Study Questions: A Three-Helix Minibinder on a Halomonas HEAT Repeat Protein

The target is a HEAT repeat-containing protein from Halomonas, possibly one domain of a longer chain.

Target sequence: MSLQALLNTSVSDAQISLEGMLREHPARAARTAIDLLEVLRKREGASVRRKMAATILRKAAKALEVEA

Starting binder sequence: SRKKRRAIRILKQAMKVIKSEMRWLRRMAKKANKKKARQYAIAAMLLVFFFKSIRRKLRELGPYIDSREELMELIEMFEEIEELAN

Predicted starting complex, target first:
């Protein structure tokens, strides 16, 4: 599901569409969350702290791929 | 290993960010129209899934956590974010 679709869909439909992706691809789902947050924050105004937040979350998405 | 300990540090930072973002989304949803509130709710739902993945990975990386004090701190952070998710 694209970001544009997420912005225009119901919570129920988003949940259904995302459950498969989130189970199969945790890092991709994390990046989708990050991208949506950036769109919403940009719409509401950007801040330096929130841009650093996106950087931290992107690093975390990569850290999910580290082998235990 | 240094890679695994770095991952733990990054994932801890990310939990603090997720907590802050979920609080922001809740505040924004309270004052938003129906369309925007829906979008904030979807973002919060995605952050909950992201948090669950982080929690799972941190549990897998448990052998590389330095101390019981750090482990207890992580458990407290998990509980805090779980409360926000409700």
């Amino acid at each position: 599901m694209s970001l544009q679709a997420l912005l225009n869909t119901s919570v129920s439909d988003a949940q259904i569409s995302l459950e498969g992706m989130l189970r199969e691809h945790p890092a991709r789902a994390a990046r989708t969350a990050i991208d949506l947050l950036e769109v919403l924050r940009k719409r509401e105004g950007a801040s330096v702290r929130r841009k650093m937040a996106a950087t931290i979350l992107r690093k975390a998405a990569k850290a999910l791929e580290v082998e235990a | 290993s240094r890679k695994k300990r770095r991952a733990i540090r990054i994932l801890k930072q990310a939990m603090k960010v997720i907590k802050s973002e979920m609080r922001w989304l809740r505040r924004m949803a309270k004052k938003a129209n129906k369309k925007k509130a829906r979008q904030y709710a979807i973002a919060a739902m995605l952050l909950v899934f992201f948090f669950k993945s982080i929690r799972r990975k941190l549990r897998e990386l448990g052998p590389y956590i330095d101390s019981r004090e750090e482990l207890m701190e992580l458990i407290e952070m998990f509980e805090e974010i779980e409360e926000l998710a409700n």

The starting design is a small protein of three helices, and helices 1 and 2 lie against the target. At the centre, the binder's F50 sits among the target's A30, I34, L57, A60, A61 and L64. Close by, the binder's L11 touches target A60 and A63, V17 touches A53, I56 and L57, and I42 touches V11 and A14. Charged and polar contacts surround this greasy core: binder E21 forms a salt bridge with target R41, binder K36 forms one with target E44, and binder Q39 hydrogen-bonds to target R43 and to the backbone of target L7. Helix 3 has no steady contact with the target.

The structures are computed, and so is every verdict on binding, which rests on how a structure prediction model rated the interface; nothing here is measured. Whether any of these designs binds in reality is unknown. In each problem, "the reference" is the best design so far, and each candidate is built from it.

Problem: A candidate carries the changes Y40M and L46M, both on helix 2. In the reference, Y40 touches target L40 and E44 and hydrogen-bonds to E44, while L46 touches target L18 and A33. Would Y40M with L46M likely compromise the hold of the binder on the target?

Solution: Unlikely; the predicted hold stays about the same, so the reference is kept. M40 touches only E44 and loses the hydrogen bond. M46 touches L6, L18, T32 and A33. The longer reach of M46 may offset what position 40 gives up, but the two changes are not separated.

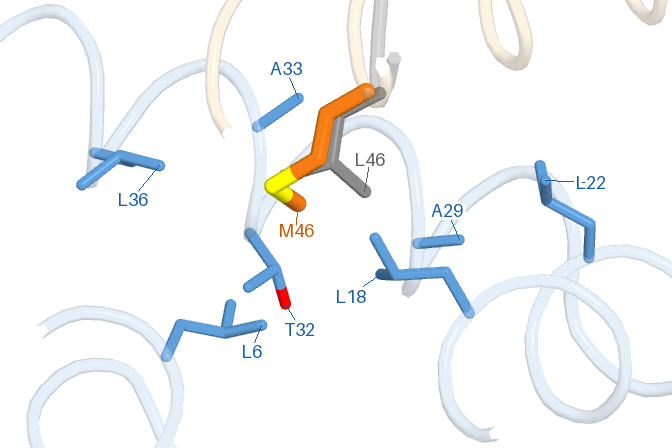
Close-up of L46M, with the old side chain in gray, the new one in orange and target residues L6, L18, L22, A29, T32, A33 and L36 in blue. The close-ups each come from a single predicted structure, whose polar contacts are dashed; only those that persist from model to model count as bonds in the text.

Problem: The next candidate combines Y40D and F49K on helix 2. Y40 touches target L40 and E44, with a hydrogen bond to E44; F49 touches target E19 and L22. Would the Y40D, F49K variant bind the target weaker than the reference, or stronger?

Solution: Stronger, by prediction, and both changes carry forward into a new reference. D40 now forms a salt bridge with target R43, and K49 forms one with target E19 while also touching Q15. Placing opposite charges together plausibly helps, though the gain belongs to the pair.

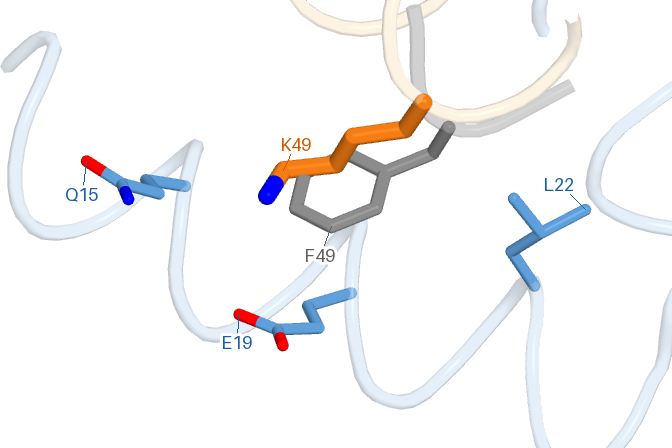
Close-up of F49K beside target residues Q15, E19 and L22.

Problem: A candidate has K36Y on helix 2 and L71K on helix 3. K36 lies against target R43, a residue of like charge, and forms a salt bridge with target E44. L71 has no steady contact with the target. Is the K36Y, L71K variant predicted to strengthen or weaken binding?

Solution: Predicted to weaken it, by a large margin; the reference stays. Y36 still touches R43, but the salt bridge with E44 is gone, and K71 makes no steady contact either. Tyrosine has no positive charge to offer E44, which may be part of the cost.

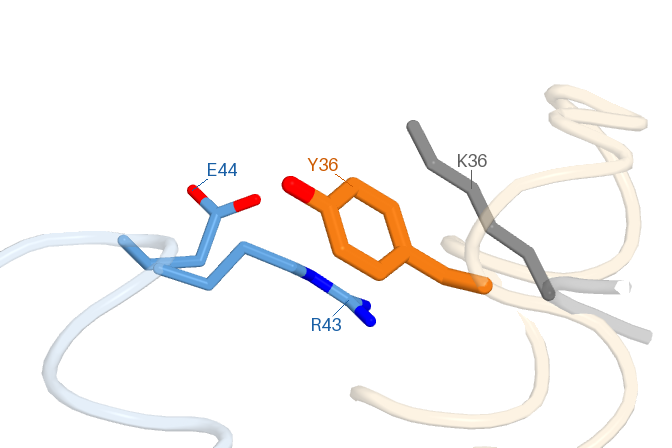
Close-up of K36Y beside target residues R43 and E44.

Problem: Here K36Y appears with a different partner, I8V on helix 1. As before, K36 touches target R43 and pairs with target E44, while I8 has no steady target contact. True or false: with I8V and K36Y, the binder is no longer predicted to bind the target as well as the reference.

Solution: True; predicted binding is far weaker, and the reference stays. Y36 only grazes E44, and V8 still makes no steady contact. Two candidates sharing K36Y have now fallen sharply, which fits a need for positive charge near E44, although neither tests that change alone.

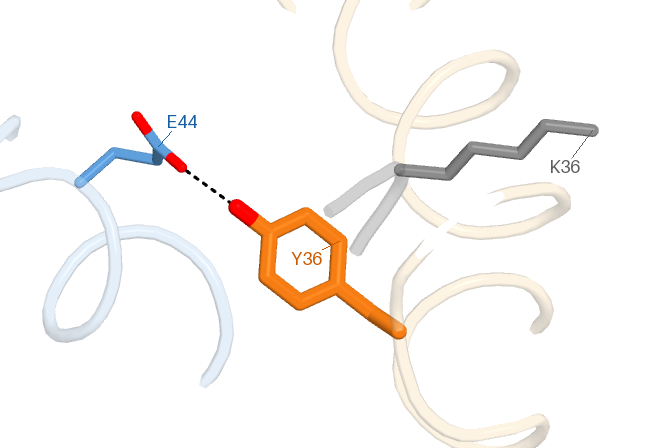
Close-up of K36Y beside target residue E44, with the old binder laid onto the new pose.

Problem: A candidate changes two helix 1 residues, L11M and E21L. L11 touches target A60, A63 and L64. E21 touches target L37 and forms salt bridges with target R41 and R50. Identify the impact of L11M with E21L on the predicted binding strength.

Solution: Predicted binding strength decreases greatly, so the reference stays. The model no longer places the binder with confidence, so no new contacts can be read for M11 or L21. Removing a negative charge that faces two arginines is a likely contributor, but the part played by L11M is unknown.

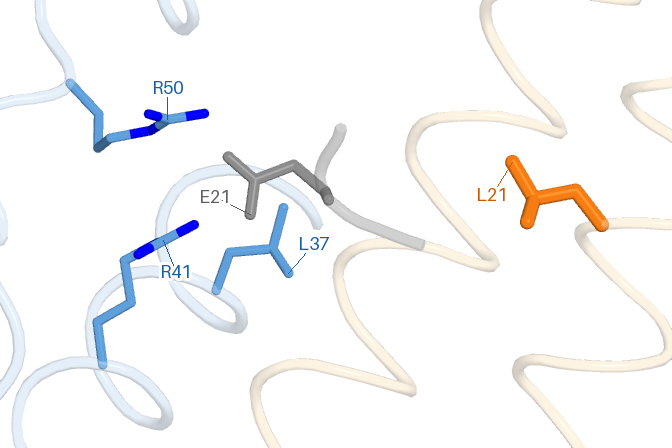
Close-up of E21L beside target residues L37, R41 and R50, with the variant laid onto the earlier design's pose.

Problem: This candidate combines A43G and K49F on helix 2. A43 touches target L36; K49 touches target Q15 and E19 and forms a salt bridge with E19. Does the A43G, K49F variant enhance predicted binding of the binder to the target?

Solution: No, predicted binding is reduced, and the reference stays. G43 has only slight contact with L36 and L40. F49 touches L18, E19 and L22, but cannot keep the salt bridge. Both the lost charge pair and the smaller residue at 43 could matter; the candidate does not tell them apart.

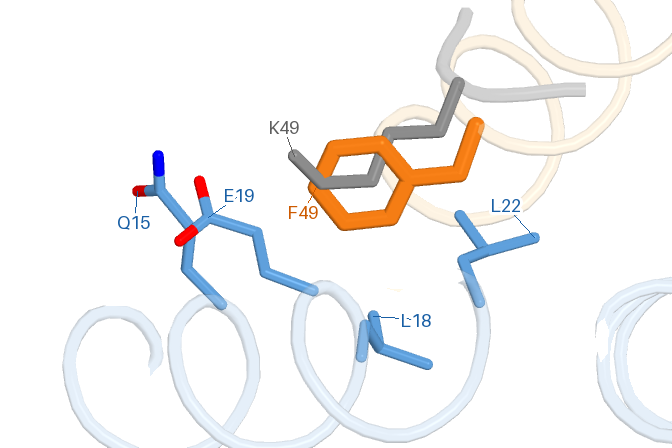
Close-up of K49F beside target residues Q15, L18, E19 and L22.

Problem: Two helix 2 changes come together, Q39N and A43K. Q39 touches target L7 and hydrogen-bonds to target R43, while A43 touches target L36. Would Q39N with A43K likely compromise the hold of the binder on the target?

Solution: Yes, the predicted hold is badly compromised, and the reference stays. N39 touches L40 instead, losing both L7 and the bond to R43. K43 touches L37 and L40 and gains a salt bridge with E44. That new pairing does not rescue the candidate, perhaps because asparagine is too short to do glutamine's work.

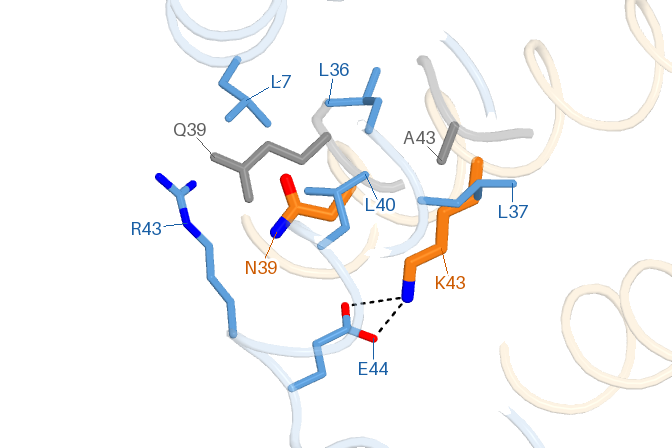
Close-up of A43K and Q39N beside target residues L7, L36, L37, L40, R43 and E44.

Problem: A candidate has K4E and E21Y on helix 1. K4 touches target A68 and hydrogen-bonds to its backbone. E21 touches target L37 and pairs with target R41 and R50. Would the K4E, E21Y variant bind the target weaker than the reference, or stronger?

Solution: Much weaker, by prediction; the reference stays. The binder again lacks a trustworthy placement, so the new side chains have no readable contacts. As with E21L, the negative charge facing the arginines is gone, a plausible cause, though K4E also reverses a charge at the same time.

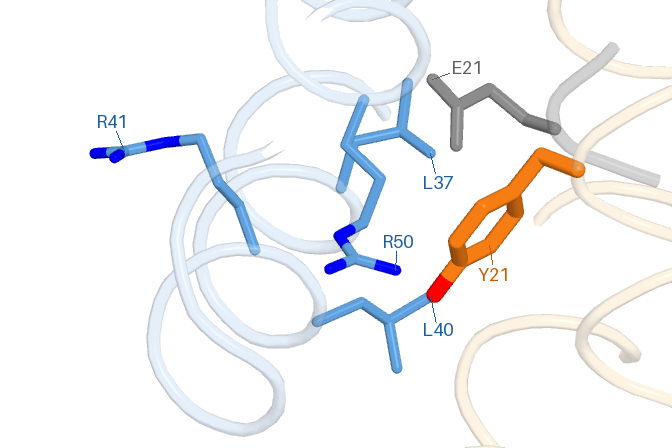
Close-up of E21Y beside target residues L37, L40, R41 and R50.

Problem: The next candidate carries S20Y on helix 1 and I54N on helix 2. Both old residues sit at the margin: S20 only brushes target R50, and I54 only brushes target L64. Is the S20Y, I54N variant predicted to strengthen or weaken binding?

Solution: Predicted to weaken it greatly, so the reference stays. Neither Y20 nor N54 can be assigned contacts, because the predicted placement is unreliable. The slight contacts of the old residues do not explain so large a drop.

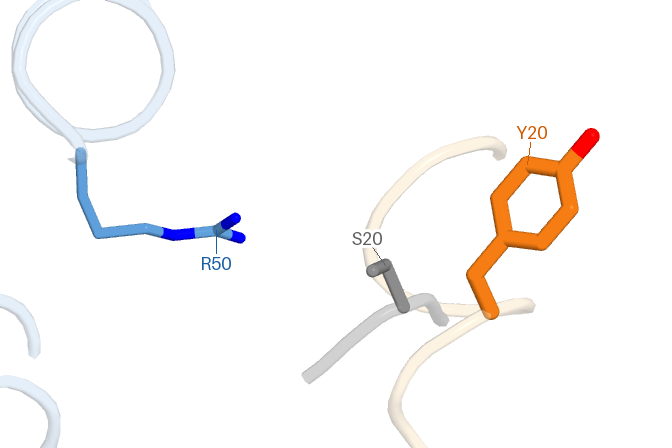
Close-up of S20Y beside target residue R50, with the variant laid onto the earlier design's pose.

Problem: A candidate joins K3R and L11Y on helix 1. K3 touches target V66, and L11 touches target A60, A63 and L64. True or false: with K3R and L11Y, the binder is no longer predicted to bind the target as well as the reference.

Solution: True; it is predicted to bind far less well, and the reference stays. The model settles on no dependable placement, leaving R3 and Y11 without readable contacts. K3R keeps its positive charge, whereas L11Y puts a larger, partly polar side chain where leucine met small alanines, so poor fit there is a reasonable suspicion.

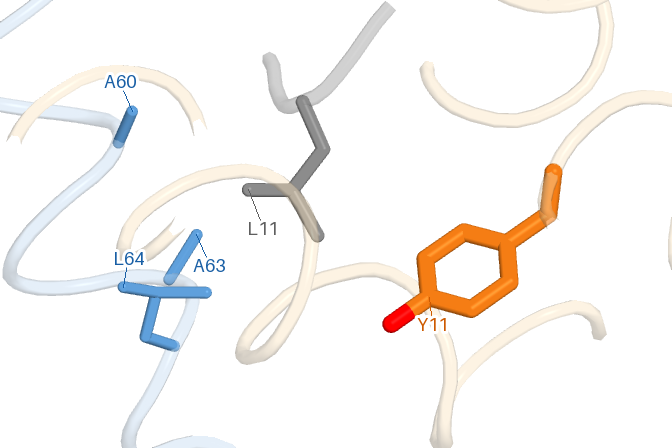
Close-up of L11Y beside target residues A60, A63 and L64, with the variant laid onto the earlier design's pose.

Problem: L11Y returns, now with Q39G on helix 2. L11 touches target A60, A63 and L64; Q39 touches target L7 and hydrogen-bonds to target R43. Identify the impact of L11Y with Q39G on the predicted binding strength.

Solution: Predicted binding strength falls steeply, and the reference stays. Once more the placement is too uncertain to give contacts for either new residue. Glycine has no side chain with which to replace glutamine's contacts, and L11Y has now accompanied two large losses, each time with a partner.

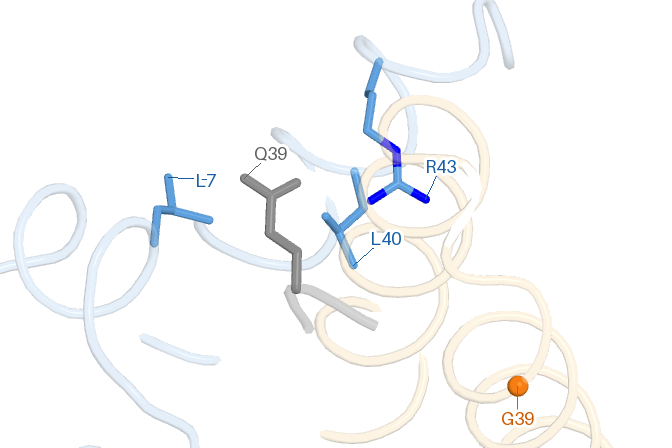
Close-up of Q39G beside target residues L7, L40 and R43, with the variant laid onto the earlier design's pose.

Problem: A candidate places tyrosine at two helix 2 positions, D40Y and K49Y. D40 forms a salt bridge with target R43. K49 touches target Q15 and E19 and forms a salt bridge with E19. Does the D40Y, K49Y variant enhance predicted binding of the binder to the target?

Solution: Yes, predicted binding is enhanced, and both changes enter the new reference. Y40, the residue of the starting design, touches L40 and hydrogen-bonds to R43 and E44. Y49 hydrogen-bonds to Q15 and touches L22. Tyrosine can offer a ring to leucine and a polar group to its neighbours, which may outweigh the two lost salt bridges.

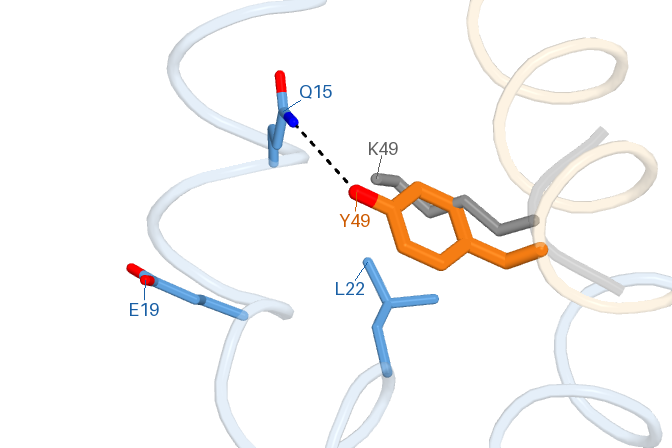
Close-up of K49Y beside target residues Q15, E19 and L22.

Problem: This candidate has I18M on helix 1 and Q39E on helix 2. I18 touches target L57. Q39 touches target L7, hydrogen-bonds to its backbone, and hydrogen-bonds to target R43. Would I18M with Q39E likely compromise the hold of the binder on the target?

Solution: Yes, severely, by prediction; the reference stays. E39 keeps contact with L7 and gains a salt bridge with R43, but loses the bond to L7's backbone. M18 has only marginal contact with L57, and the binder's Y40 loses its bond to R43. The added charge pair evidently does not make up for the other losses.

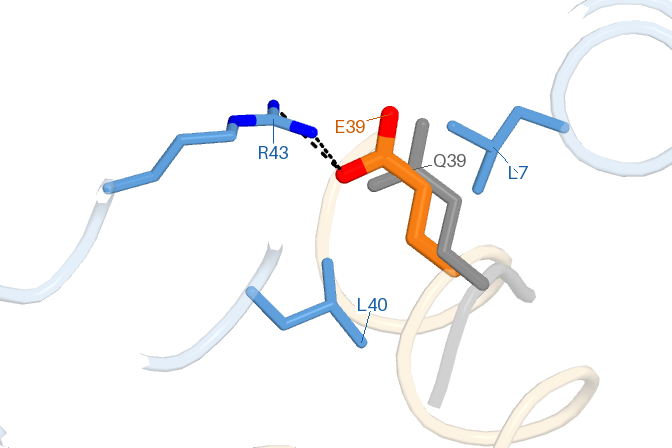
Close-up of Q39E beside target residues L7, L40 and R43.

Problem: A candidate combines I10M on helix 1 with F50Q on helix 2. I10 touches target K59 and A60. F50 is the central residue, in contact with target A30, I34, L57, A60, A61 and L64. Would the I10M, F50Q variant bind the target weaker than the reference, or stronger?

Solution: Far weaker, by prediction, so the reference stays. Q50 keeps only a faint contact with L57, and M10 keeps K59 but not A60. A polar glutamine is a poor match for a nonpolar setting, which probably accounts for part of the loss.

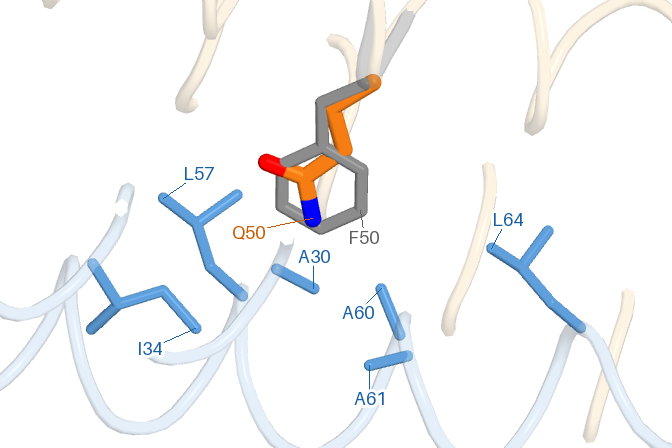
Close-up of F50Q beside target residues A30, I34, L57, A60, A61 and L64.

Problem: Two helix 1 residues change, K4L and I18F. K4 touches target A68, and I18 touches target L57. Is the K4L, I18F variant predicted to strengthen or weaken binding?

Solution: Predicted to weaken it by a large margin; the reference stays. Yet L4 still touches A68 and F18 still touches L57. The binder's Y40 does lose its hydrogen bond to R43, but the contacts as a whole do not explain a drop of this size.

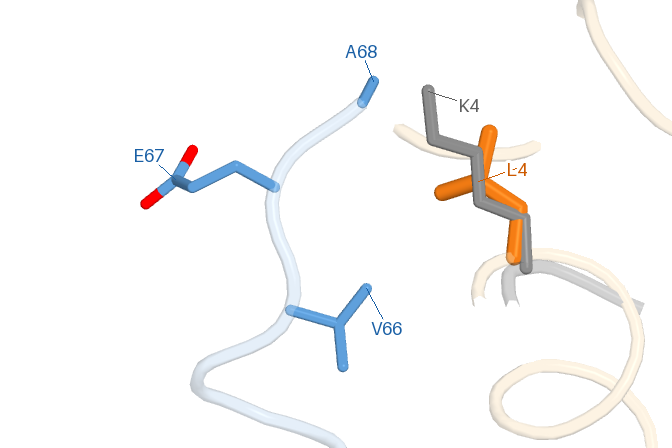
Close-up of K4L beside target residues V66, E67 and A68.

Problem: A candidate carries I42K and L46F on helix 2. I42 touches target T9, S10, V11 and A14; L46 touches target T32 and A33. True or false: with I42K and L46F, the binder is no longer predicted to bind the target as well as the reference.

Solution: True; predicted binding is far weaker, and the reference stays. K42 hydrogen-bonds to the backbone of L6, L7 and T9 and still touches V11 and A14, while F46 touches L6, L18, A33 and L36. Despite these gains, Q39 loses its bond to L7's backbone and Y40 its bond to R43. A charged lysine beside V11 and A14 may also be costly.

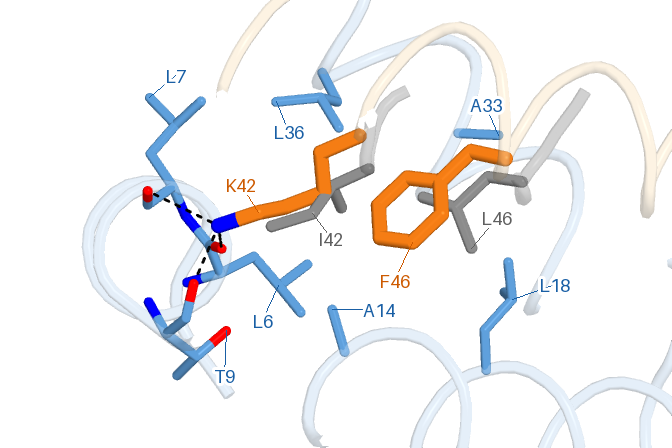
Close-up of I42K and L46F beside target residues L6, L7, T9, A14, L18, A33 and L36.

Problem: This candidate has R26K on helix 1 and P63F in a loop. Neither R26 nor P63 has a steady contact with the target. Identify the impact of R26K with P63F on the predicted binding strength.

Solution: Predicted binding strength increases, and both changes join the new reference. K26 and F63 still do not touch the target. Elsewhere, I42 gains contact with target L36, and F78 and E82 on helix 3 now touch target V11. An indirect effect on how the helices sit is possible, but the contacts do not show how it would arise.

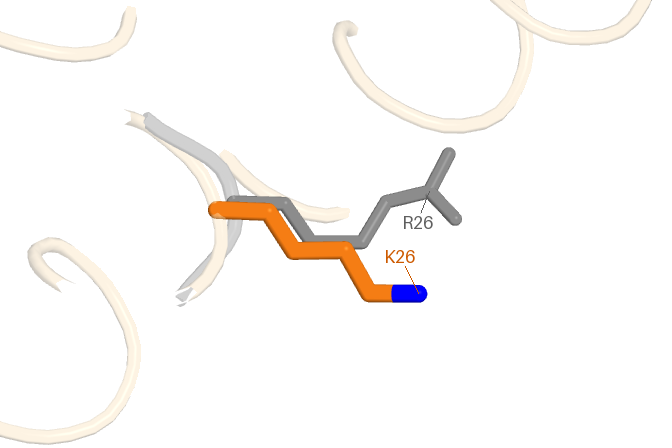
Close-up of R26K, with no target residue close enough to be drawn.

Problem: A candidate joins I10L on helix 1 with F50V on helix 2. I10 touches target K59 and A60; F50 touches target A30, I34, L57, A60, A61 and L64. Does the I10L, F50V variant enhance predicted binding of the binder to the target?

Solution: No, it reduces predicted binding, and the reference stays. V50 touches only A30, and L10 keeps K59 but loses A60. Valine is nonpolar like phenylalanine but much smaller, so it probably leaves much of the central contact unfilled.

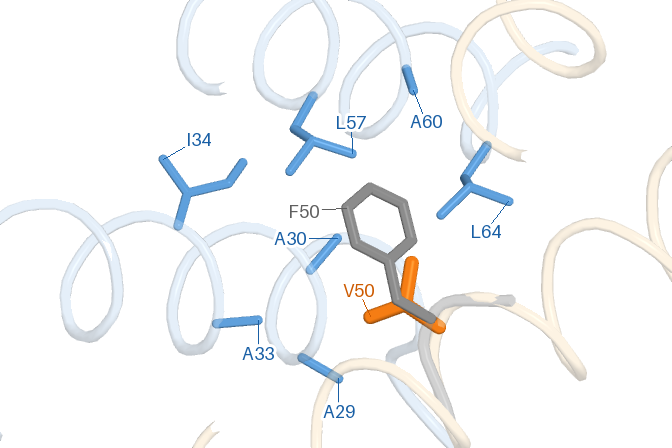
Close-up of F50V beside target residues A29, A30, A33, I34, L57, A60 and L64.

The best design overall is therefore the one that took in R26K and P63F. It differs from the start by those two changes and by tyrosine in place of phenylalanine at 49, and its predicted binding is far better than the starting design's.

Final binder sequence: SRKKRRAIRILKQAMKVIKSEMRWLKRMAKKANKKKARQYAIAAMLLVYFFKSIRRKLRELGFYIDSREELMELIEMFEEIEELAN

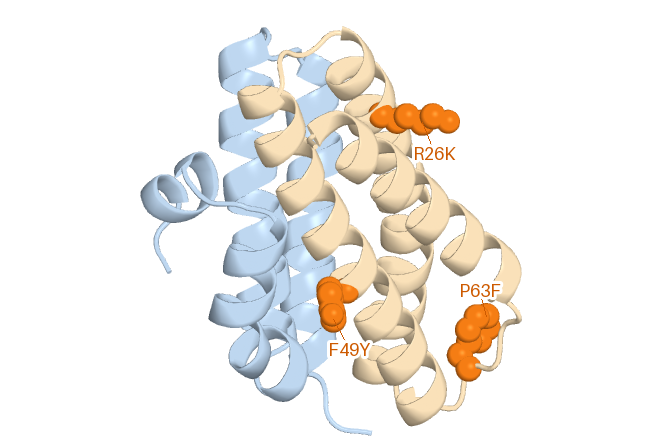
The whole final complex, with the target in pale blue, the binder in pale orange and the side chains that differ from the start as orange spheres.

What does this target want from a binder? The predictions favor a large aromatic residue at binder position 50, filling the nonpolar site lined by target A30, I34, L57, A60, A61 and L64; both the polar and the smaller replacement coincided with losses. They favor leucine at 11 against A60 and A63, and isoleucine at 42 near V11 and A14. Around that core they favor charge and polarity matched to the target: glutamate at 21 facing R41, lysine at 36 facing E44, and glutamine at 39 reaching both L7 and R43. Alanine suits 43, where glycine and lysine each came with a loss.

Positions 40 and 49 are more forgiving. Several residues are tolerated there, with tyrosine at both in the best design. Position 46 accepted methionine without clear harm, while phenylalanine there appeared only alongside I42K, in a much weaker candidate.

What to avoid, then, is a polar or undersized residue at 50, loss of the charges at 21 and 36, and trading glutamine at 39 for a shorter or charged residue. A new salt bridge is no guarantee of a gain, and residues away from the target can still matter. Because the changes were made in pairs, each of these lessons is a well-supported suspicion, not an isolated effect.